User: The target is an Arc family DNA-binding protein from the Rhizobium/Agrobacterium group.

Target sequence: MSREDPQLKLRVTEEMKAWLTERARVNGRSVNAEIVARLEAAQSGGGGEATEWQRRFEEEHHAFLRMDDMFTKQMEMVDHFRRLLSRANREVFQQAGAIETLASIILELDDAPSPEIKESVERILESAKQVKAEFGKTFQADSSN

Starting binder: MIYIIIALRRNERRLEKIPARLEESSRSGGGDDRADIRTLARMLEEMITTPEMILKLLKAIEAEEER

The predicted pose of the binder on its target:
């Protein structure tokens, strides 16, 4: 059993040394026996283990790339919505102004509206003024771009 | 967002049609002016809904940001 095998000297990183020492401890054998066992597994067609590690690495890499791609597409969607929102803000401001003008014209027709129509148009006028005021503040902030 | 854009385009088309509707009503031999104004007021009531909804959404977003 105890045959004198040739010696081989290796330099490994401190991290690899610590890892091998712990693996040997868990497996209940010397660090040398641990190394030899792992080299023998590699010699005997351990391409299955290397292939499994490569497959897992590739799978994790592809998952990262998919997540990165999803983030990029989400940021593009946010930019698209921002541009649409800017156009919508301008249109809301302009339409509120047009509605305000038309409502004001109706109210200036002293002999036309019934009390019910007048009250409805006055509500519409107040609402248009409020929208115009709120989006006027937002429009001013956006136009500084 | 896309529903808001569609609603705004619908309102734009309504606003473009108002002058033509008023001209057509005048040409019909002076129909009931109160009926024409009633129709215009109803159109304004329908059109203001979209800006009001957008304002309500803006205020809701501002409230969320304060939390």
């Amino acid at each position: 059993m105890s045959r004198e095998d040739p010696q081989l000297k290796l330099r490994v990183t401190e991290e690899m040394k610590a890892w091998l020492t712990e693996r040997a401890r868990v497996n209940g054998r010397s660090v040398n026996a641990e190394i030899v066992a792992r080299l023998e597994a590699a010699q005997s067609g351990g391409g299955g283990e290397a292939t499994e590690w490569q497959r897992r690495f590739e799978e994790e890499h592809h998952a990262f790339l998919r997540m990165d791609d999803m983030f990029t597409k989400q940021m593009e969607m946010v930019d698209h919505f921002r541009r649409l929102l800017s156009r919508a803000n301008r249109e809301v401001f302009q339409q509120a102004g047009a509605i305000e003008t038309l409502a004001s014209i109706i109210l200036e027709l002293d002999d036309a509206p019934s009390p019910e129509i007048k009250e409805s148009v006055e509500r519409i006028l107040e609402s248009a003024k409020q929208v115009k005021a709120e989006f006027g503040k937002t429009f001013q902030a956006d136009s500084s771009n | 967002m896309i529903y808001i854009i569609i609603a705004l385009r619908r309102n734009e088309r309504r606003l473009e049609k108002i002058p033509a509707r008023l001209e057509e009503s005048s040409r019909s031999g002076g129909g009931d002016d109160r009926a024409d104004i009633r129709t215009l007021a109803r159109m304004l009531e329908e059109m203001i809904t979209t800006p009001e909804m957008i304002l309500k959404l803006l205020k809701a977003i501002e409230a969320e940001e304060e939390r």

Advisor: All structures and outcomes here come from computer prediction, not from experiment.

User: What does L to T at binder position 8 do?

Advisor: The predicted effect is strongly negative. L8, in the first helix, packs against target A88 and V92 and makes a backbone hydrogen bond to Q95. With threonine, the model cannot place the binder reliably. A smaller, more polar side chain probably covers this patch poorly.

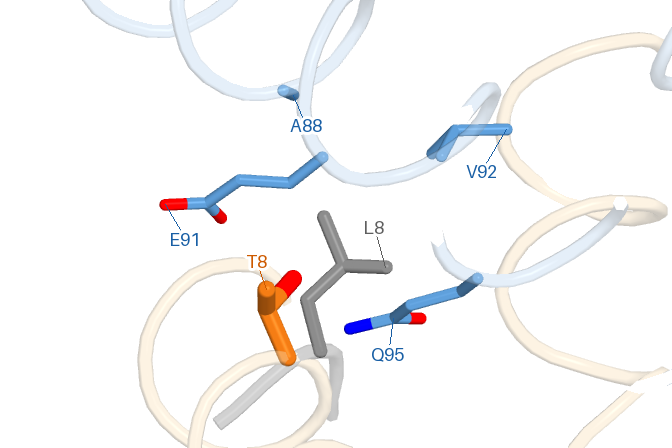
L to T at position 8, with the old side chain gray, the new one orange, and target A88, E91, V92 and Q95 blue. Dashes in these pictures mark polar contacts in a single prediction; the text counts only contacts that most of the models share.

User: And L to I at position 40?

Advisor: This edit is expected to help, and the mutant becomes the best design so far. In the second helix, L40 rests against target I106, which I40 only grazes, so the local contact doesn't explain the gain. The helices may settle differently: binder L22 now meets target I105 and I106, and binder E12 no longer sits close to the target's similarly charged E91.

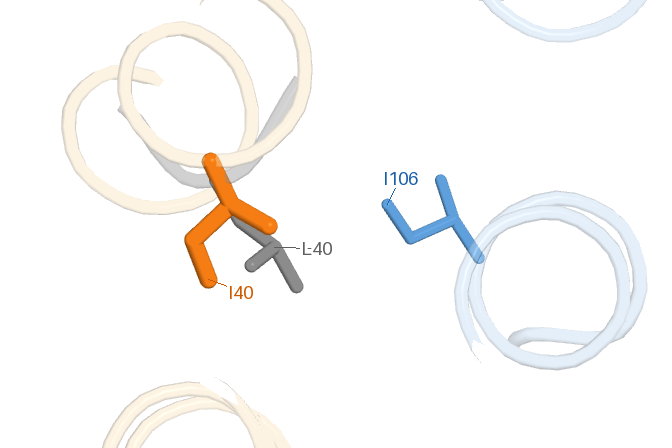
L to I at position 40, beside target I106.

User: Building on that, what about R to L at position 34, I to L at 37 and E to Q at 65?

Advisor: The mutant is inferior by the score. R34 hydrogen-bonds to the target's loop backbone at D111 and A112, which leucine's side chain cannot do. Position 37 still contacts target L109, while position 65 loses a faint touch on R82. The missing hydrogen bonds may matter, but no edit is isolated.

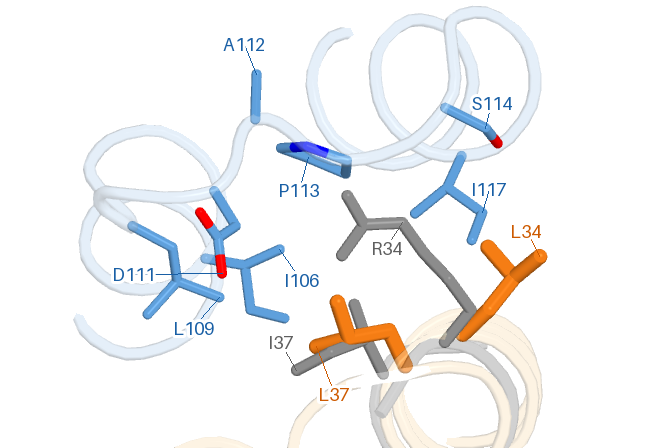
R to L at 34 and I to L at 37, near target L109, D111 and A112.

User: R to L at position 34, I to M at 37 and E to D at 45?

Advisor: Together they are expected to hurt badly. M37 reaches target I106 as well as L109, and D45 keeps the contact with I124. L34 again gives up the loop hydrogen bonds, and binder E12 returns near target E91, so lost bonding and repulsion may outweigh the extra packing.

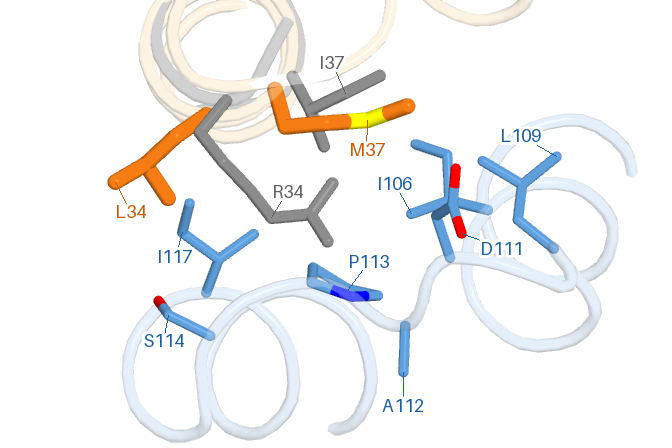
I to M at 37 and R to L at 34, near target I106, L109 and D111.

User: M to L at position 1, L to I at 44 and K to Y at 59?

Advisor: These are predicted to weaken binding greatly. M1 covers target F81, L84 and L85, whereas leucine reaches only L85. I44 trades target I99 for A103, and Y59 still lies against E134. Binder L22 also leaves target I105 and I106, suggesting poorer hydrophobic coverage overall.

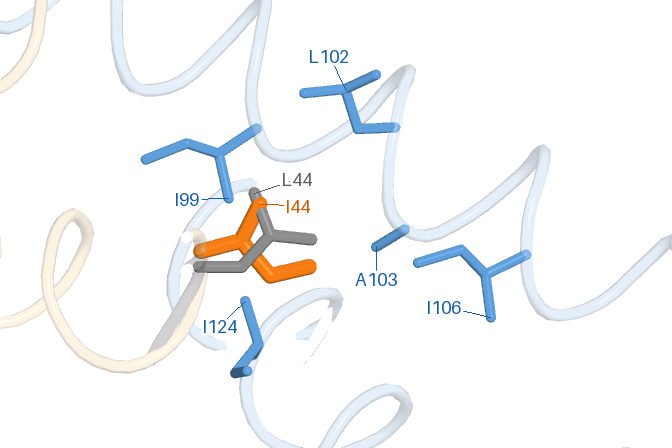
L to I at position 44, among target I99, L102, A103 and I124.

User: L to Q at position 8?

Advisor: It is predicted to be deleterious. Both residues make the backbone hydrogen bond to target Q95, so the contacts don't explain the drop. As with threonine, losing hydrophobic character is a plausible cause.

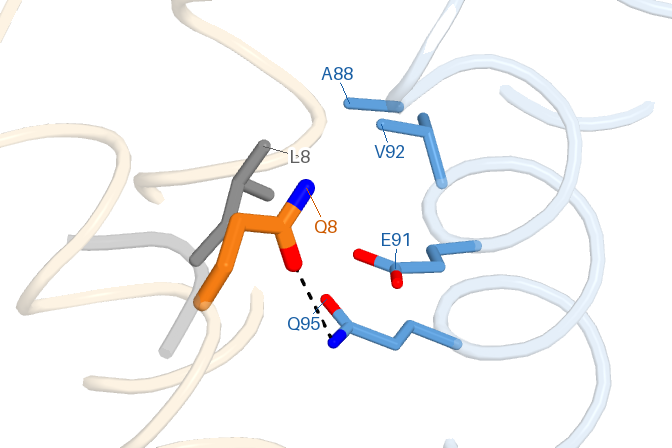
L to Q at position 8, near target A88, V92 and Q95.

User: I to F at position 5, E to N at 12 and P to L at 51?

Advisor: The predicted effect is positive, making this the best design so far. I5 has no consistent contact, but the larger F5 lies against target L84, R87 and A88. N12 removes a negative charge near target E91. L51 keeps target V92 and exchanges V131 for Q95 and A96, and leucine generally suits a helix better than proline. Any of the three could contribute.

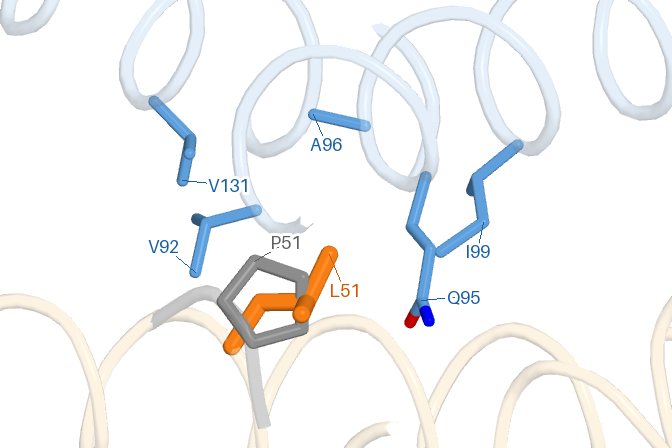
P to L at position 51, near target V92, Q95, A96 and V131.

User: From there, L to Q at position 8, P to A at 19 and E to F at 65?

Advisor: This mutant is far inferior by the score. Q8 adds a hydrogen bond to the backbone of target A88, while A19 loses a light touch on L102. F65 packs against target V78, F81 and R82, but sacrifices the salt bridge to R82. Glutamine at 8 is already unfavorable alone, so it may share the blame.

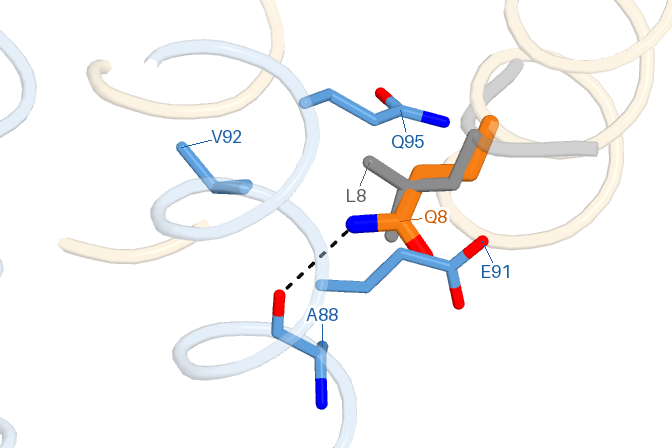
L to Q at position 8, near target A88, E91 and Q95.

User: F to W at position 5, L to K at 22 and L to V at 58?

Advisor: A large loss of binding is predicted. W5 trades target L84 for E91, and charged K22 loses leucine's contact with I106. The shorter V58 no longer packs against target A88 and N89, only brushing L85 and N89. Each edit gives up some nonpolar contact, a likely explanation.

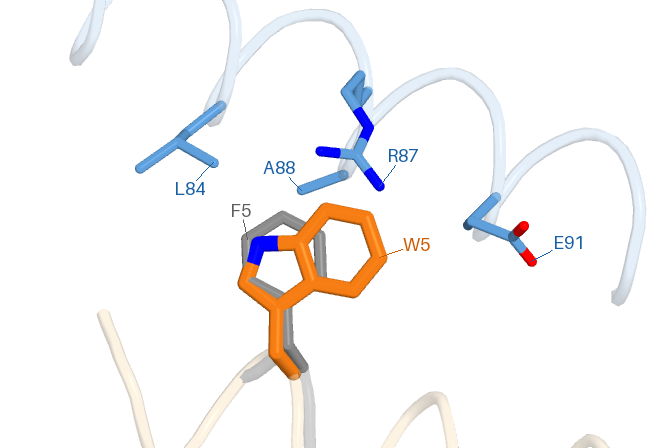
F to W at position 5, beside target L84, R87, A88 and E91.

User: R to N at position 34, L to Y at 51 and E to S at 65?

Advisor: They are expected to hurt, despite some new contacts. R34 now only skims the target, whereas N34 hydrogen-bonds to its S114 backbone. Y51 reaches target I99 and V131 and hydrogen-bonds to Q95, but binder N11 loses its own bond to Q95. S65 forfeits the salt bridge to target R82. These losses may outweigh the gains.

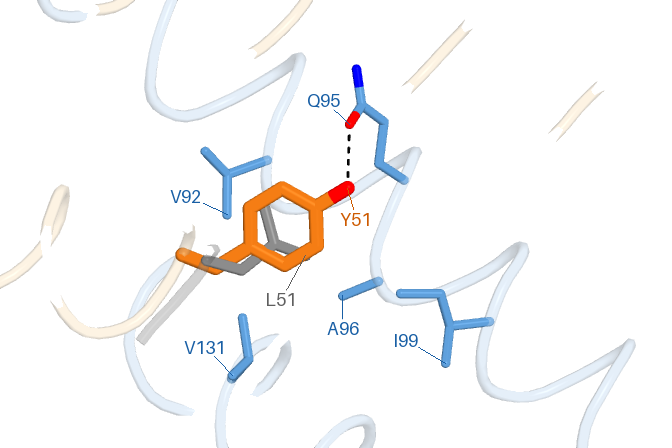
L to Y at position 51, among target V92, Q95, I99 and V131.

User: I to W at position 18, R to Y at 38 and L to V at 44?

Advisor: The combination is predicted to be highly deleterious. W18 loses isoleucine's contact with target L102, perhaps because it is too bulky. Y38 keeps target I117 but cannot replace arginine's salt bridge to E116. V44 retains target I99, L102 and I124, though it may fill that space less well.

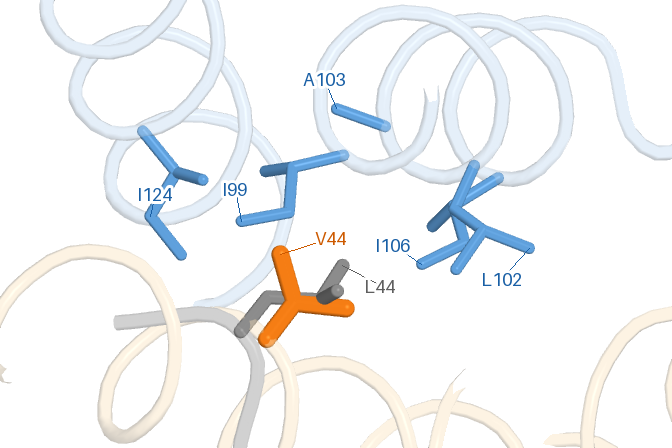
L to V at position 44, among target I99, L102 and I124.

User: F to I at position 5, L to E at 22 and E to D at 52?

Advisor: The predicted effect is very negative, and no dependable bound arrangement emerges. The edits remove the ring lying on target L84, R87 and A88, put a charge where leucine meets I106, and shorten a residue that only brushes S127 and V131. The first two seem the likelier causes.

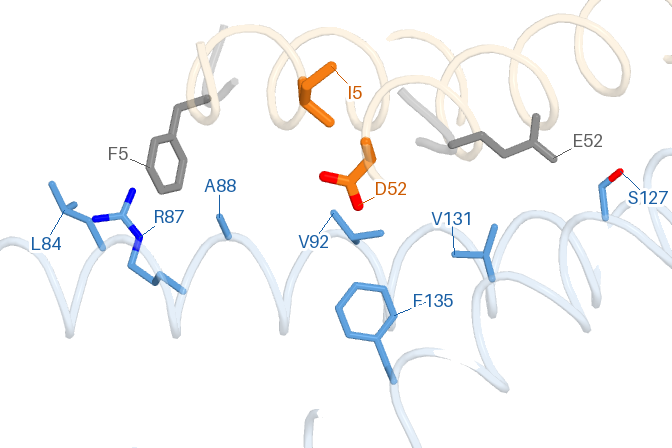
F to I at 5 and E to D at 52, overlaid on the earlier design's pose near target L84, A88, S127 and V131.

User: L to S at position 8, L to N at 15 and I to V at 61?

Advisor: By the score, this mutant is much inferior. S8 swaps packing on target A88 and E91 for hydrogen bonds to E91 and Q95. L15 packs against target Q95 and A98, while N15 only skims A98 and L102. V61 keeps target F81 and L85. Polar groups seem poor substitutes for these leucines.

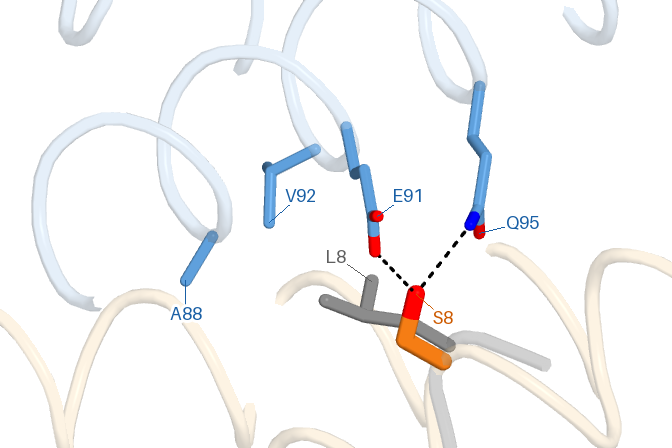
L to S at position 8, near target A88, E91 and Q95.

User: L to E at position 15, E to Y at 52 and I to M at 54?

Advisor: These are expected to hurt severely, leaving the binder's placement uncertain. E15 puts a charge where leucine meets target A98, Y52 adds bulk near S127 and V131, and M54 replaces an isoleucine resting on V92. Their separate effects are unknown.

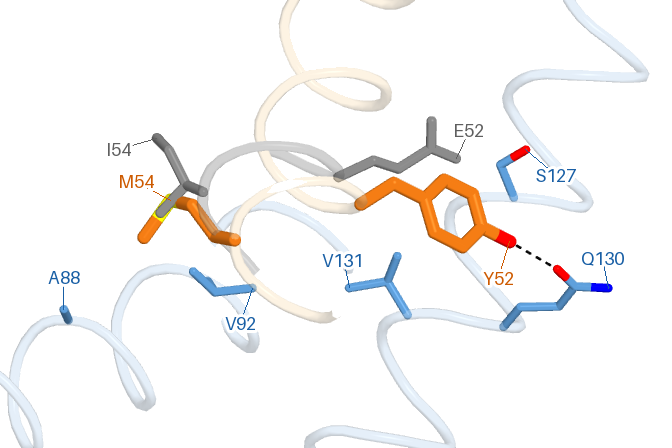
I to M at 54 and E to Y at 52, near target V92, S127 and V131.

User: R to Q at position 34?

Advisor: The edit is predicted to be neutral, so it is not carried forward. R34 only grazes target S114 and I117, while Q34 packs against P113 and hydrogen-bonds to the S114 backbone. These extra loop contacts appear to add little.

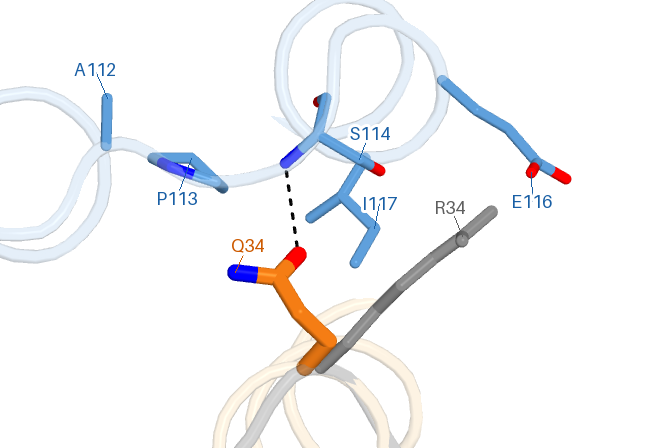
R to Q at position 34, beside target P113, S114 and I117.

User: L to I at position 15, L to Y at 44 and L to I at 51?

Advisor: They are predicted to weaken binding sharply, and the binder shifts on the target. I15 loses target Q95 and A98. Y44 leaves L102 and hydrogen-bonds to S127, while I51 exchanges Q95 and A96 for V131. Binder R38 also loses its salt bridge to target E116. Side-chain shape probably matters here as well as hydrophobicity.

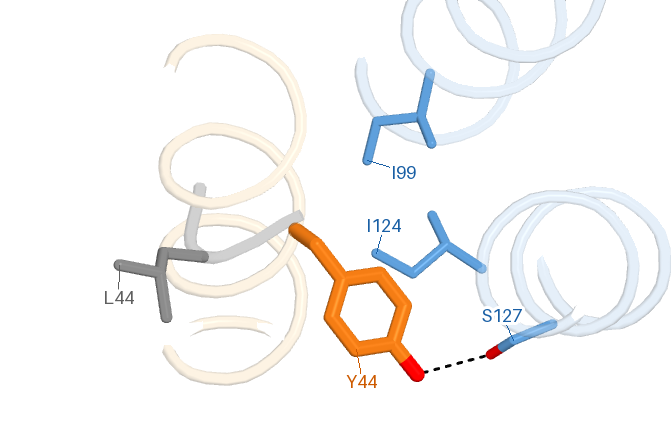
L to Y at position 44, with the old binder overlaid on the new pose near target I99, I124 and S127.

User: Which design is best overall?

Advisor: It carries I to F at position 5, E to N at 12, L to I at 40 and P to L at 51. It is far superior to the start by the score, with a confidently predicted interface.

Final binder: MIYIFIALRRNNRRLEKIPARLEESSRSGGGDDRADIRTIARMLEEMITTLEMILKLLKAIEAEEER

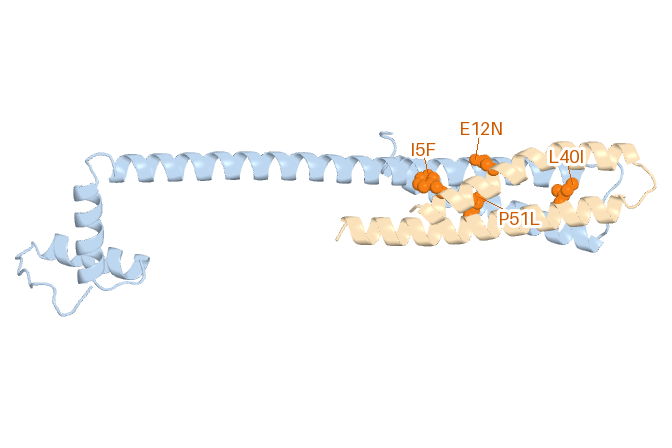
The whole final complex, with the target pale blue, the binder pale orange and side chains that differ from the start as orange spheres.

User: What does this target want from a binder?

Advisor: The predictions favor hydrophobic coverage along its helices. Binder M1, F5, L8, L58 and I61 cover the target from F81 to E91. Binder L15, L51 and I54 meet target V92 to A98, while I18, L22, L44 and I48 cover I99 to I106 and I124 to A128. Binder L55 rests on target E134 and F135.

Around this core, the favored design pairs binder R38, K59 and E65 with target E116, E134 and R82, and hydrogen-bonds binder N11 and E62 to target Q95 and N89.

Single edits support leucine at 8 and isoleucine at 40, and show that 34 tolerates glutamine. The predictions argue against polar residues at 8 and, less directly because those edits come in groups, against polar or charged residues at 15 and 22, replacing L44, or giving up the salt bridges at 38 and 65.